The target is a DUF86 domain-containing protein from Bacillales: MYFVDRKRIEQVLTYMEEVTQYIESEPLLTDKKSGLALERAVAVLIESIIDVGNQLIDGFIMRDPGGYEDIIDILEDETVITGQECVELKRIIQLRKTLAYEYTTIDHQQLYQTVTEQLKGVKHFPQAVRVYLKNELGVITAFLPEEQ

The starting design is a 70-residue minibinder: SRRAELRERMRELLAMIFLHKRTIPKYARRARAKAGTKAGRDYAKAYEKLRRMLAEAERELREVERLLAQ

Predicted structure:
């Protein structure tokens, strides 16, 4: 694989889909356990977006990001995601500070509301990445000699 | 074998050269379109970096081709 670890990326994308399905299908505001599960689920989504974004930036030699939100701007510039998805994903990324540093005062109802309001962009991200990879790698392999 | 390693490296270089040649004019256009902004300066830096990487990849490709011709 010349540009990206496709197996690792697909593993992350599949897990993101499982986590977003969990957020939509489970009652996550019923007790302390479900609140902690929500925190972990959102933290995983944030780290997954950053991880996949960085792998695409590095593997396809995109411009260097100035910070986590800039990763999302770069993906929009490269048309991996739409402008609306860029807004939604940035709002999810912005929760990182709350989860990582302000964790003693998390309002789970507010966290849940914020996540579900932006969830459309998070849910579309795995397929957006798969489409990008299929298109970009298909073009590249069409111009490379087949190997023995 | 050494020849198999050289052929694999040649494939890698051809892919890198293709990607850089496709990307360089795109980043040049973005740097101009966003001139005077941080993003425009970042694209200009990326453009210059890609130009240097392309030149190095082309030099290495010529050496690999020379070795394979032996």
């Amino acid at each position: 694989m010349y540009f990206v670890d496709r197996k690792r990326i697909e593993q992350v994308l599949t897990y993101m889909e499982e986590v977003t399905q969990y957020i939509e299908s489970e009652p996550l505001l019923t007790d302390k356990k479900s609140g902690l599960a929500l925190e972990r689920a959102v933290a995983v989504l944030i780290e997954s977006i950053i991880d996949v974004g960085n792998q695409l930036i590095d593997g396809f030699i995109m411009r260097d990001p100035g910070g986590y939100e800039d990763i999302i701007d770069i993906l929009e510039d490269e048309t991996v995601i739409t402008g609306q998805e860029c807004v939604e994903l940035k709002r999810i990324i912005q929760l990182r500070k709350t989860l990582a540093y302000e964790y003693t005062t998390i309002d789970h109802q507010q966290l849940y509301q914020t996540v579900t309001e932006q969830l459309k962009g998070v849910k579309h991200f795995p397929q957006a990445v798969r489409v990008y990879l299929k298109n970009e790698l298909g073009v590249i392999t069409a111009f490379l000699p087949e190997e023995q | 074998s050494r020849r198999a390693e050289l052929r694999e490296r040649m494939r890698e270089l051809l892919a890198m050269i293709f990607l850089h040649k496709r990307t360089i004019p795109k980043y040049a256009r973005r740097a101009r379109a966003k001139a005077g902004t941080k993003a425009g300066r970042d694209y200009a830096k990326a453009y210059e970096k890609l130009r240097r990487m392309l030149a190095e990849a082309e030099r290495e490709l010529r050496e690999v081709e020379r070795l394979l011709a032996q």

Two binder helices face the site. The first runs past the target's N-terminal Tyr2 and Phe3 and a largely hydrophobic stretch from Val139 to Pro145, flanked by Glu136 and Glu147. Both helices meet the target's Ile61 to Arg63 loop and the acidic patch formed by Asp77 and Glu78. All structures and binding effects here are predicted by computation, not measured in experiments.

Step 1. With the starting design as the current lead, what does E8V in the first helix do?

Result: Affinity is expected to stay about the same. Glu8 only grazes the target's Tyr2, and valine finds no lasting partner, which suggests a peripheral position. Nearby contacts reshuffle, and the mutation is not kept.

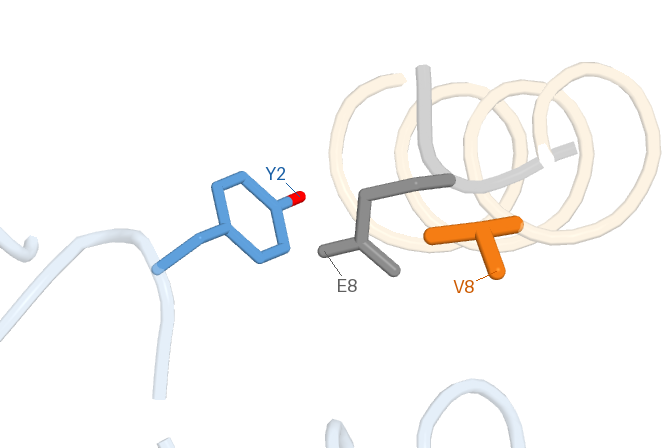
E8V beside the target's Tyr2, with the old side chain gray, the new one orange and the target residue blue. Only one of the repeated predictions is pictured each time, with dashes for its possible hydrogen bonds; the discussion ignores those that don't recur across predictions.

Step 2. How does R30N, late in the first helix, fare?

Result: It is expected to reduce affinity, so Arg30 stays. Arginine forms a salt bridge with the target's Glu78 and a hydrogen bond to the backbone of Asp77. Short, neutral asparagine probably cannot replace these, though the variant's binding arrangement is too uncertain to inspect.

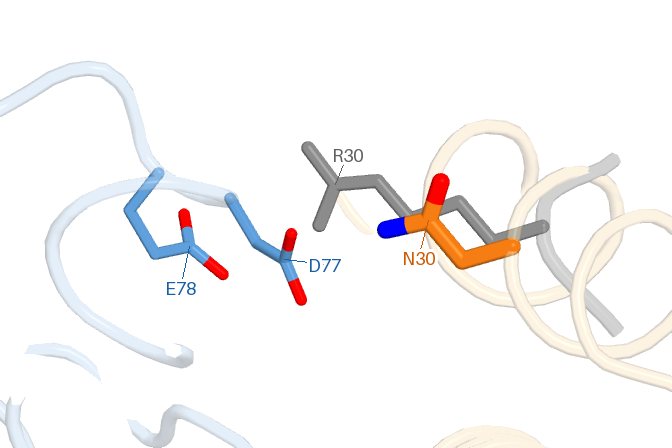
R30N with the target's Asp77 and Glu78.

Step 3. What follows from L14I in the first helix?

Result: Little change in affinity is expected, and Leu14 remains. Both isomers rest against the target's Pro145, which seems indifferent to where the side chain branches.

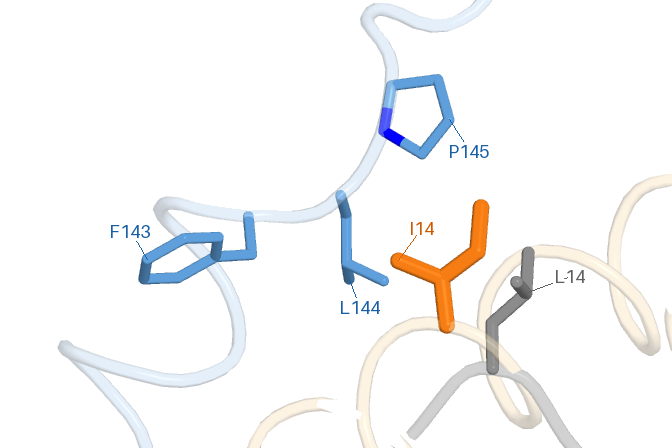
L14I near the target's Phe143, Leu144 and Pro145.

Step 4. What happens with R22E, a charge reversal in the first helix?

Result: The reversal is expected to reduce affinity and is dropped. Arg22 pairs with the target's Glu136, which would probably repel a glutamate. The variant cannot be placed reliably on the target.

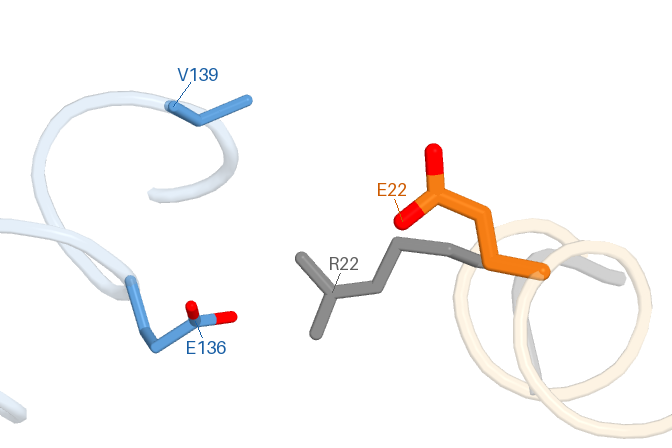
R22E with the target's Glu136 and Val139.

Step 5. How does R11K in the first helix compare?

Result: Predicted affinity holds roughly level, and Arg11 stays. Arginine hydrogen-bonds to the target's Tyr2 and forms a salt bridge with Glu147, whereas lysine merely leans on Glu147. Those polar bonds may add little, perhaps because water competes for them.

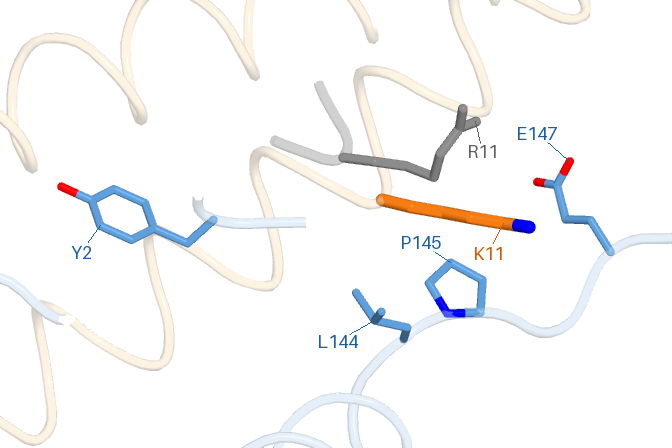
R11K among the target's Tyr2, Leu144, Pro145 and Glu147.

Step 6. What does the first-helix mutation R22L do?

Result: Leucine is expected to reduce affinity, so Arg22 is retained. No dependable arrangement emerges, but leucine cannot form a salt bridge with the target's Glu136. Since neutral and acidic replacements both fall behind, the ion pair itself probably matters.

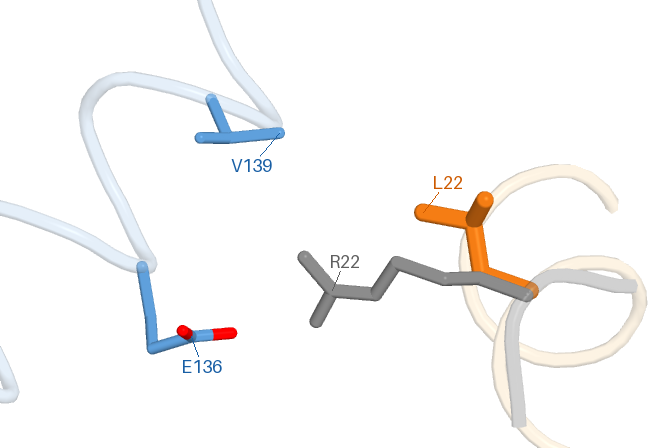
R22L beside the target's Glu136 and Val139.

Step 7. What comes of adding a hydroxyl with F18Y in the first helix?

Result: Affinity is expected to be similar, and Phe18 stays. Tyrosine keeps the contacts with the target's Val139 and Phe143 while losing Ile140. Either aromatic ring appears to suit this hydrophobic surface.

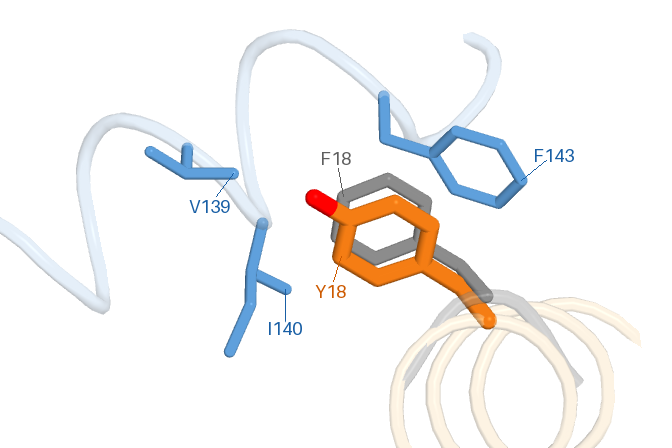
F18Y with the target's Val139, Ile140 and Phe143.

Step 8. How does the design respond to R11A in the first helix?

Result: No appreciable change in affinity is predicted, and the current lead stands. Alanine gives up the bonds to the target's Tyr2 and Glu147 and touches Leu144 and Pro145 as the binder shifts. Binder Leu19 also reaches the target's Tyr2 and Ile140, so new packing may offset any loss.

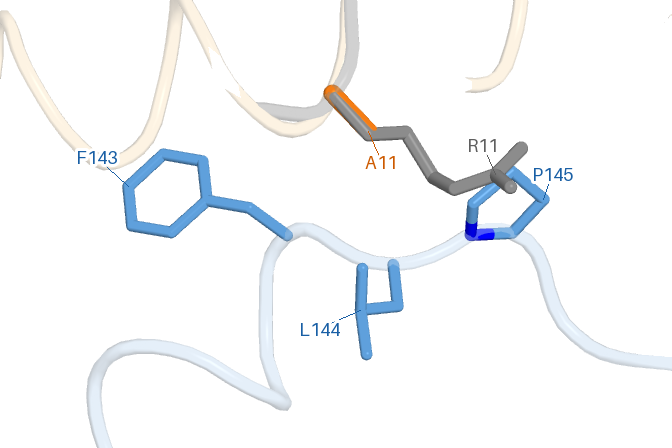
R11A near the target's Phe143, Leu144 and Pro145, with the old binder superimposed on the new placement.

Step 9. What is the effect of A39L in the second helix?

Result: This mutation is expected to enhance affinity greatly, and the variant becomes the current lead. Alanine has no stable contact, while leucine reaches the target's Arg63, plausibly covering the hydrocarbon part of its side chain. Elsewhere, binder Leu19 gains the target's Ile140, and binder Asp42 loses its salt bridge to Arg63.

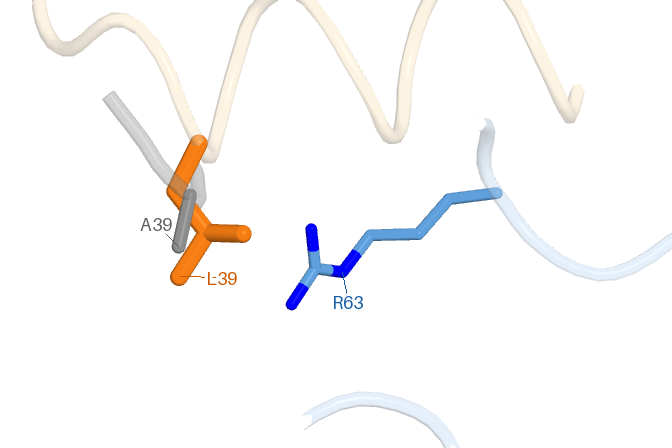
A39L beside the target's Arg63.

Step 10. What about M53L, farther along the second helix?

Result: M53L is expected to enhance affinity and is carried forward. Both side chains lie against the target's Ile61, but less flexible leucine may lose less freedom on binding. A distant salt bridge also forms between binder Arg11 and the target's Glu147, though steps 5 and 8 suggest it counts for little.

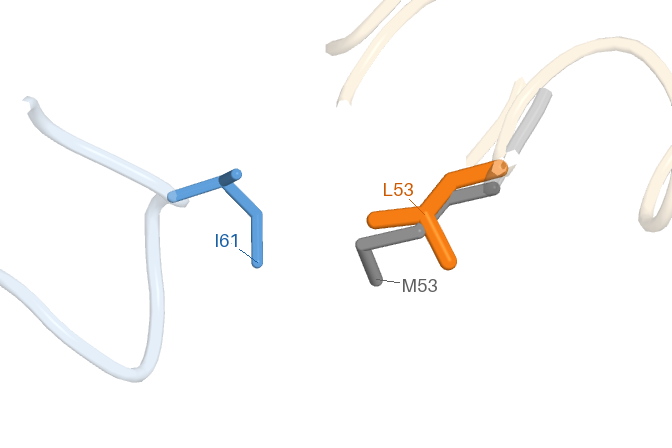
M53L with the target's Ile61.

Step 11. How does A15V in the first helix fare?

Result: Valine is expected to reduce affinity sharply and is discarded. Ala15 nestles among the target's Tyr2, Phe3 and Leu144. Valine trades Tyr2 for Ile140, and binder Arg11 loses its hydrogen bond to Tyr2 and its contact with Leu144. The added bulk probably disturbs a close fit.

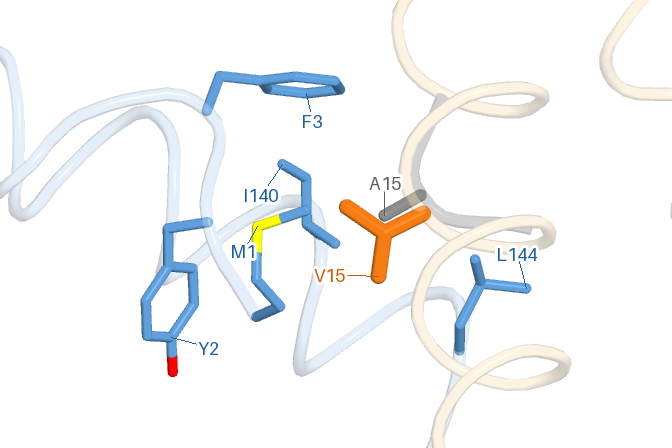
A15V among the target's Met1, Tyr2, Phe3, Ile140 and Leu144.

Step 12. What does A15L do at the same position?

Result: It too is expected to reduce affinity greatly, so Ala15 stays. Leucine meets the target's Phe3, Leu137 and Ile140 but leaves Tyr2 and Leu144, while binder Arg11 and Leu14 lose contacts with the target's Pro145. Both replacements point to a space that suits only a small side chain.

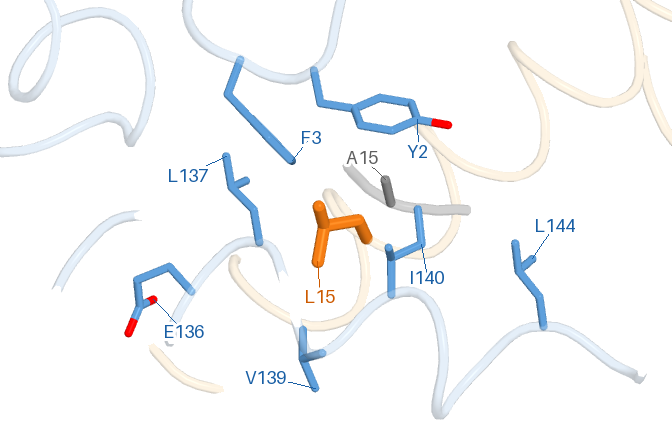
A15L with target residues including Tyr2, Phe3, Leu137, Ile140 and Leu144.

Step 13. What happens when H20Y in the first helix accompanies L50V in the second?

Result: Together they are expected to enhance affinity, and both enter the current lead. Position 20 only brushes the target's Ile61 before and after, and valine keeps leucine's contact with that residue. Binder Tyr27 loses contacts with the target's Met62 and Glu78, and binder Arg11 loses its salt bridge. The contacts do not explain the gain, and neither mutation can be credited alone.

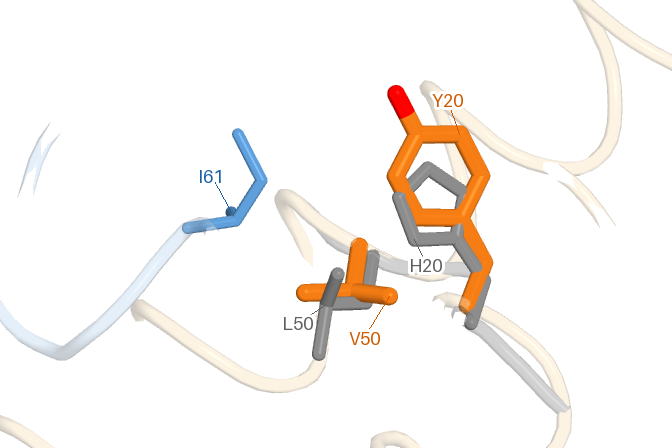
H20Y and L50V around the target's Ile61.

Step 14. What follows from reversing a second-helix charge with K38E?

Result: Expected affinity is essentially unchanged, and Lys38 remains. Neither side chain engages the target consistently, which is probably why the charge matters little.

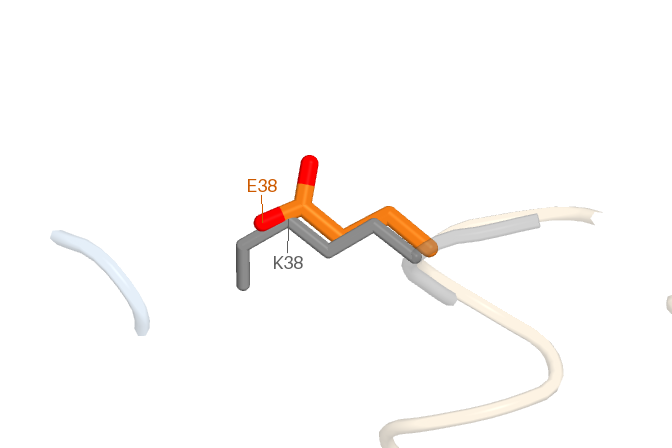
K38E, with no target residue near enough to be drawn.

Step 15. How do E12R and R30D, both in the first helix, fare together?

Result: The pair is expected to reduce affinity severely, and neither is kept. Position 12 still rests on the target's Tyr2, but Asp30 loses arginine's bonds to the target's Asp77 and Glu78 and brings negative charge toward that acidic patch. Step 2 makes R30D the likelier cause, although E12R is not tested alone.

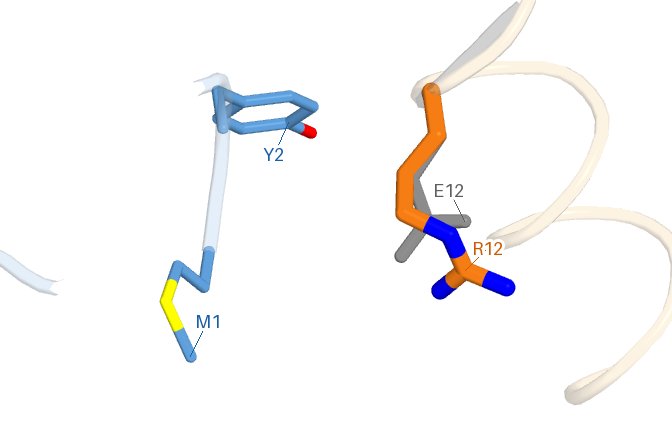
E12R beside the target's Met1 and Tyr2.

Step 16. What is the effect of A46V in the second helix?

Result: Ala46 stays, because valine is expected to reduce affinity. Both residues touch the target's Arg63, but with valine, binder Tyr43 loses its hydrogen bond to that arginine. Binder Tyr27 also switches its hydrogen bond from the target's Ile61 backbone to Glu78. The branched side chain may crowd the loop.

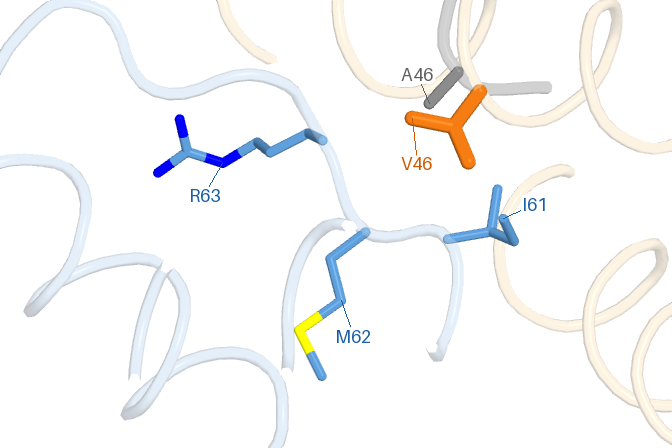
A46V with the target's Ile61, Met62 and Arg63.

Step 17. What comes of combining L19F in the first helix with V50A in the second?

Result: The combination is expected to reduce affinity and is set aside. Phenylalanine meets the same target residues as leucine, namely Phe3, Phe60 and Ile140, while alanine scarcely reaches the target's Ile61, on which valine rests. Thinner packing at position 50, crowding at 19, or both could be responsible.

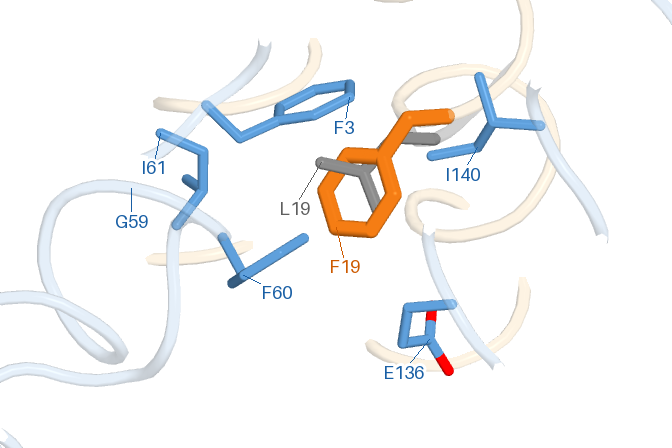
L19F with target residues including Phe3, Phe60, Ile61 and Ile140.

The best design overall carries H20Y, A39L, L50V and M53L, and is predicted to bind far more strongly than the start: SRRAELRERMRELLAMIFLYKRTIPKYARRARAKAGTKLGRDYAKAYEKVRRLLAEAERELREVERLLAQ

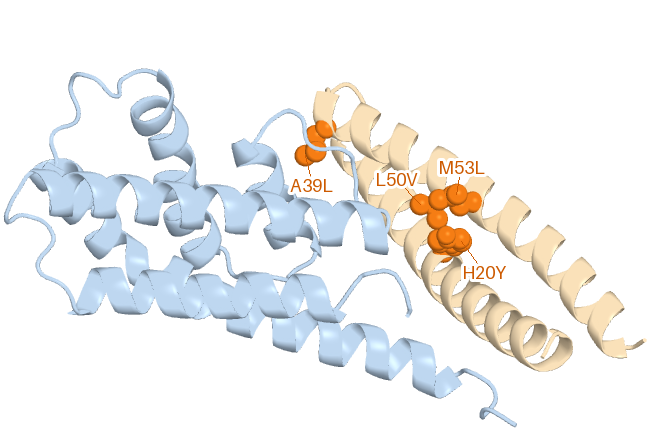
The final complex, with the target pale blue, the binder pale orange and side chains that differ from the start as orange spheres.

For this target, the predictions favor aliphatic packing along its Ile61 to Arg63 loop, with binder Leu39 against Arg63 and binder Val50 and Leu53 against Ile61. Binder Tyr27 and Tyr43 add hydrogen bonds to that loop. On the first helix, the favored design places an aromatic ring at 18 and leucine at 19 against the hydrophobic surface around the target's Ile140. Long, positive side chains are preferred opposite the acids, with binder Arg22 facing the target's Glu136 and binder Arg30 facing its Asp77 and Glu78.

Binder positions 8, 11, 14 and 38 appear to tolerate the replacements tried. The predictions argue against removing the positive charge at 22 or 30, and against enlarging the closely packed alanines at 46 and especially 15.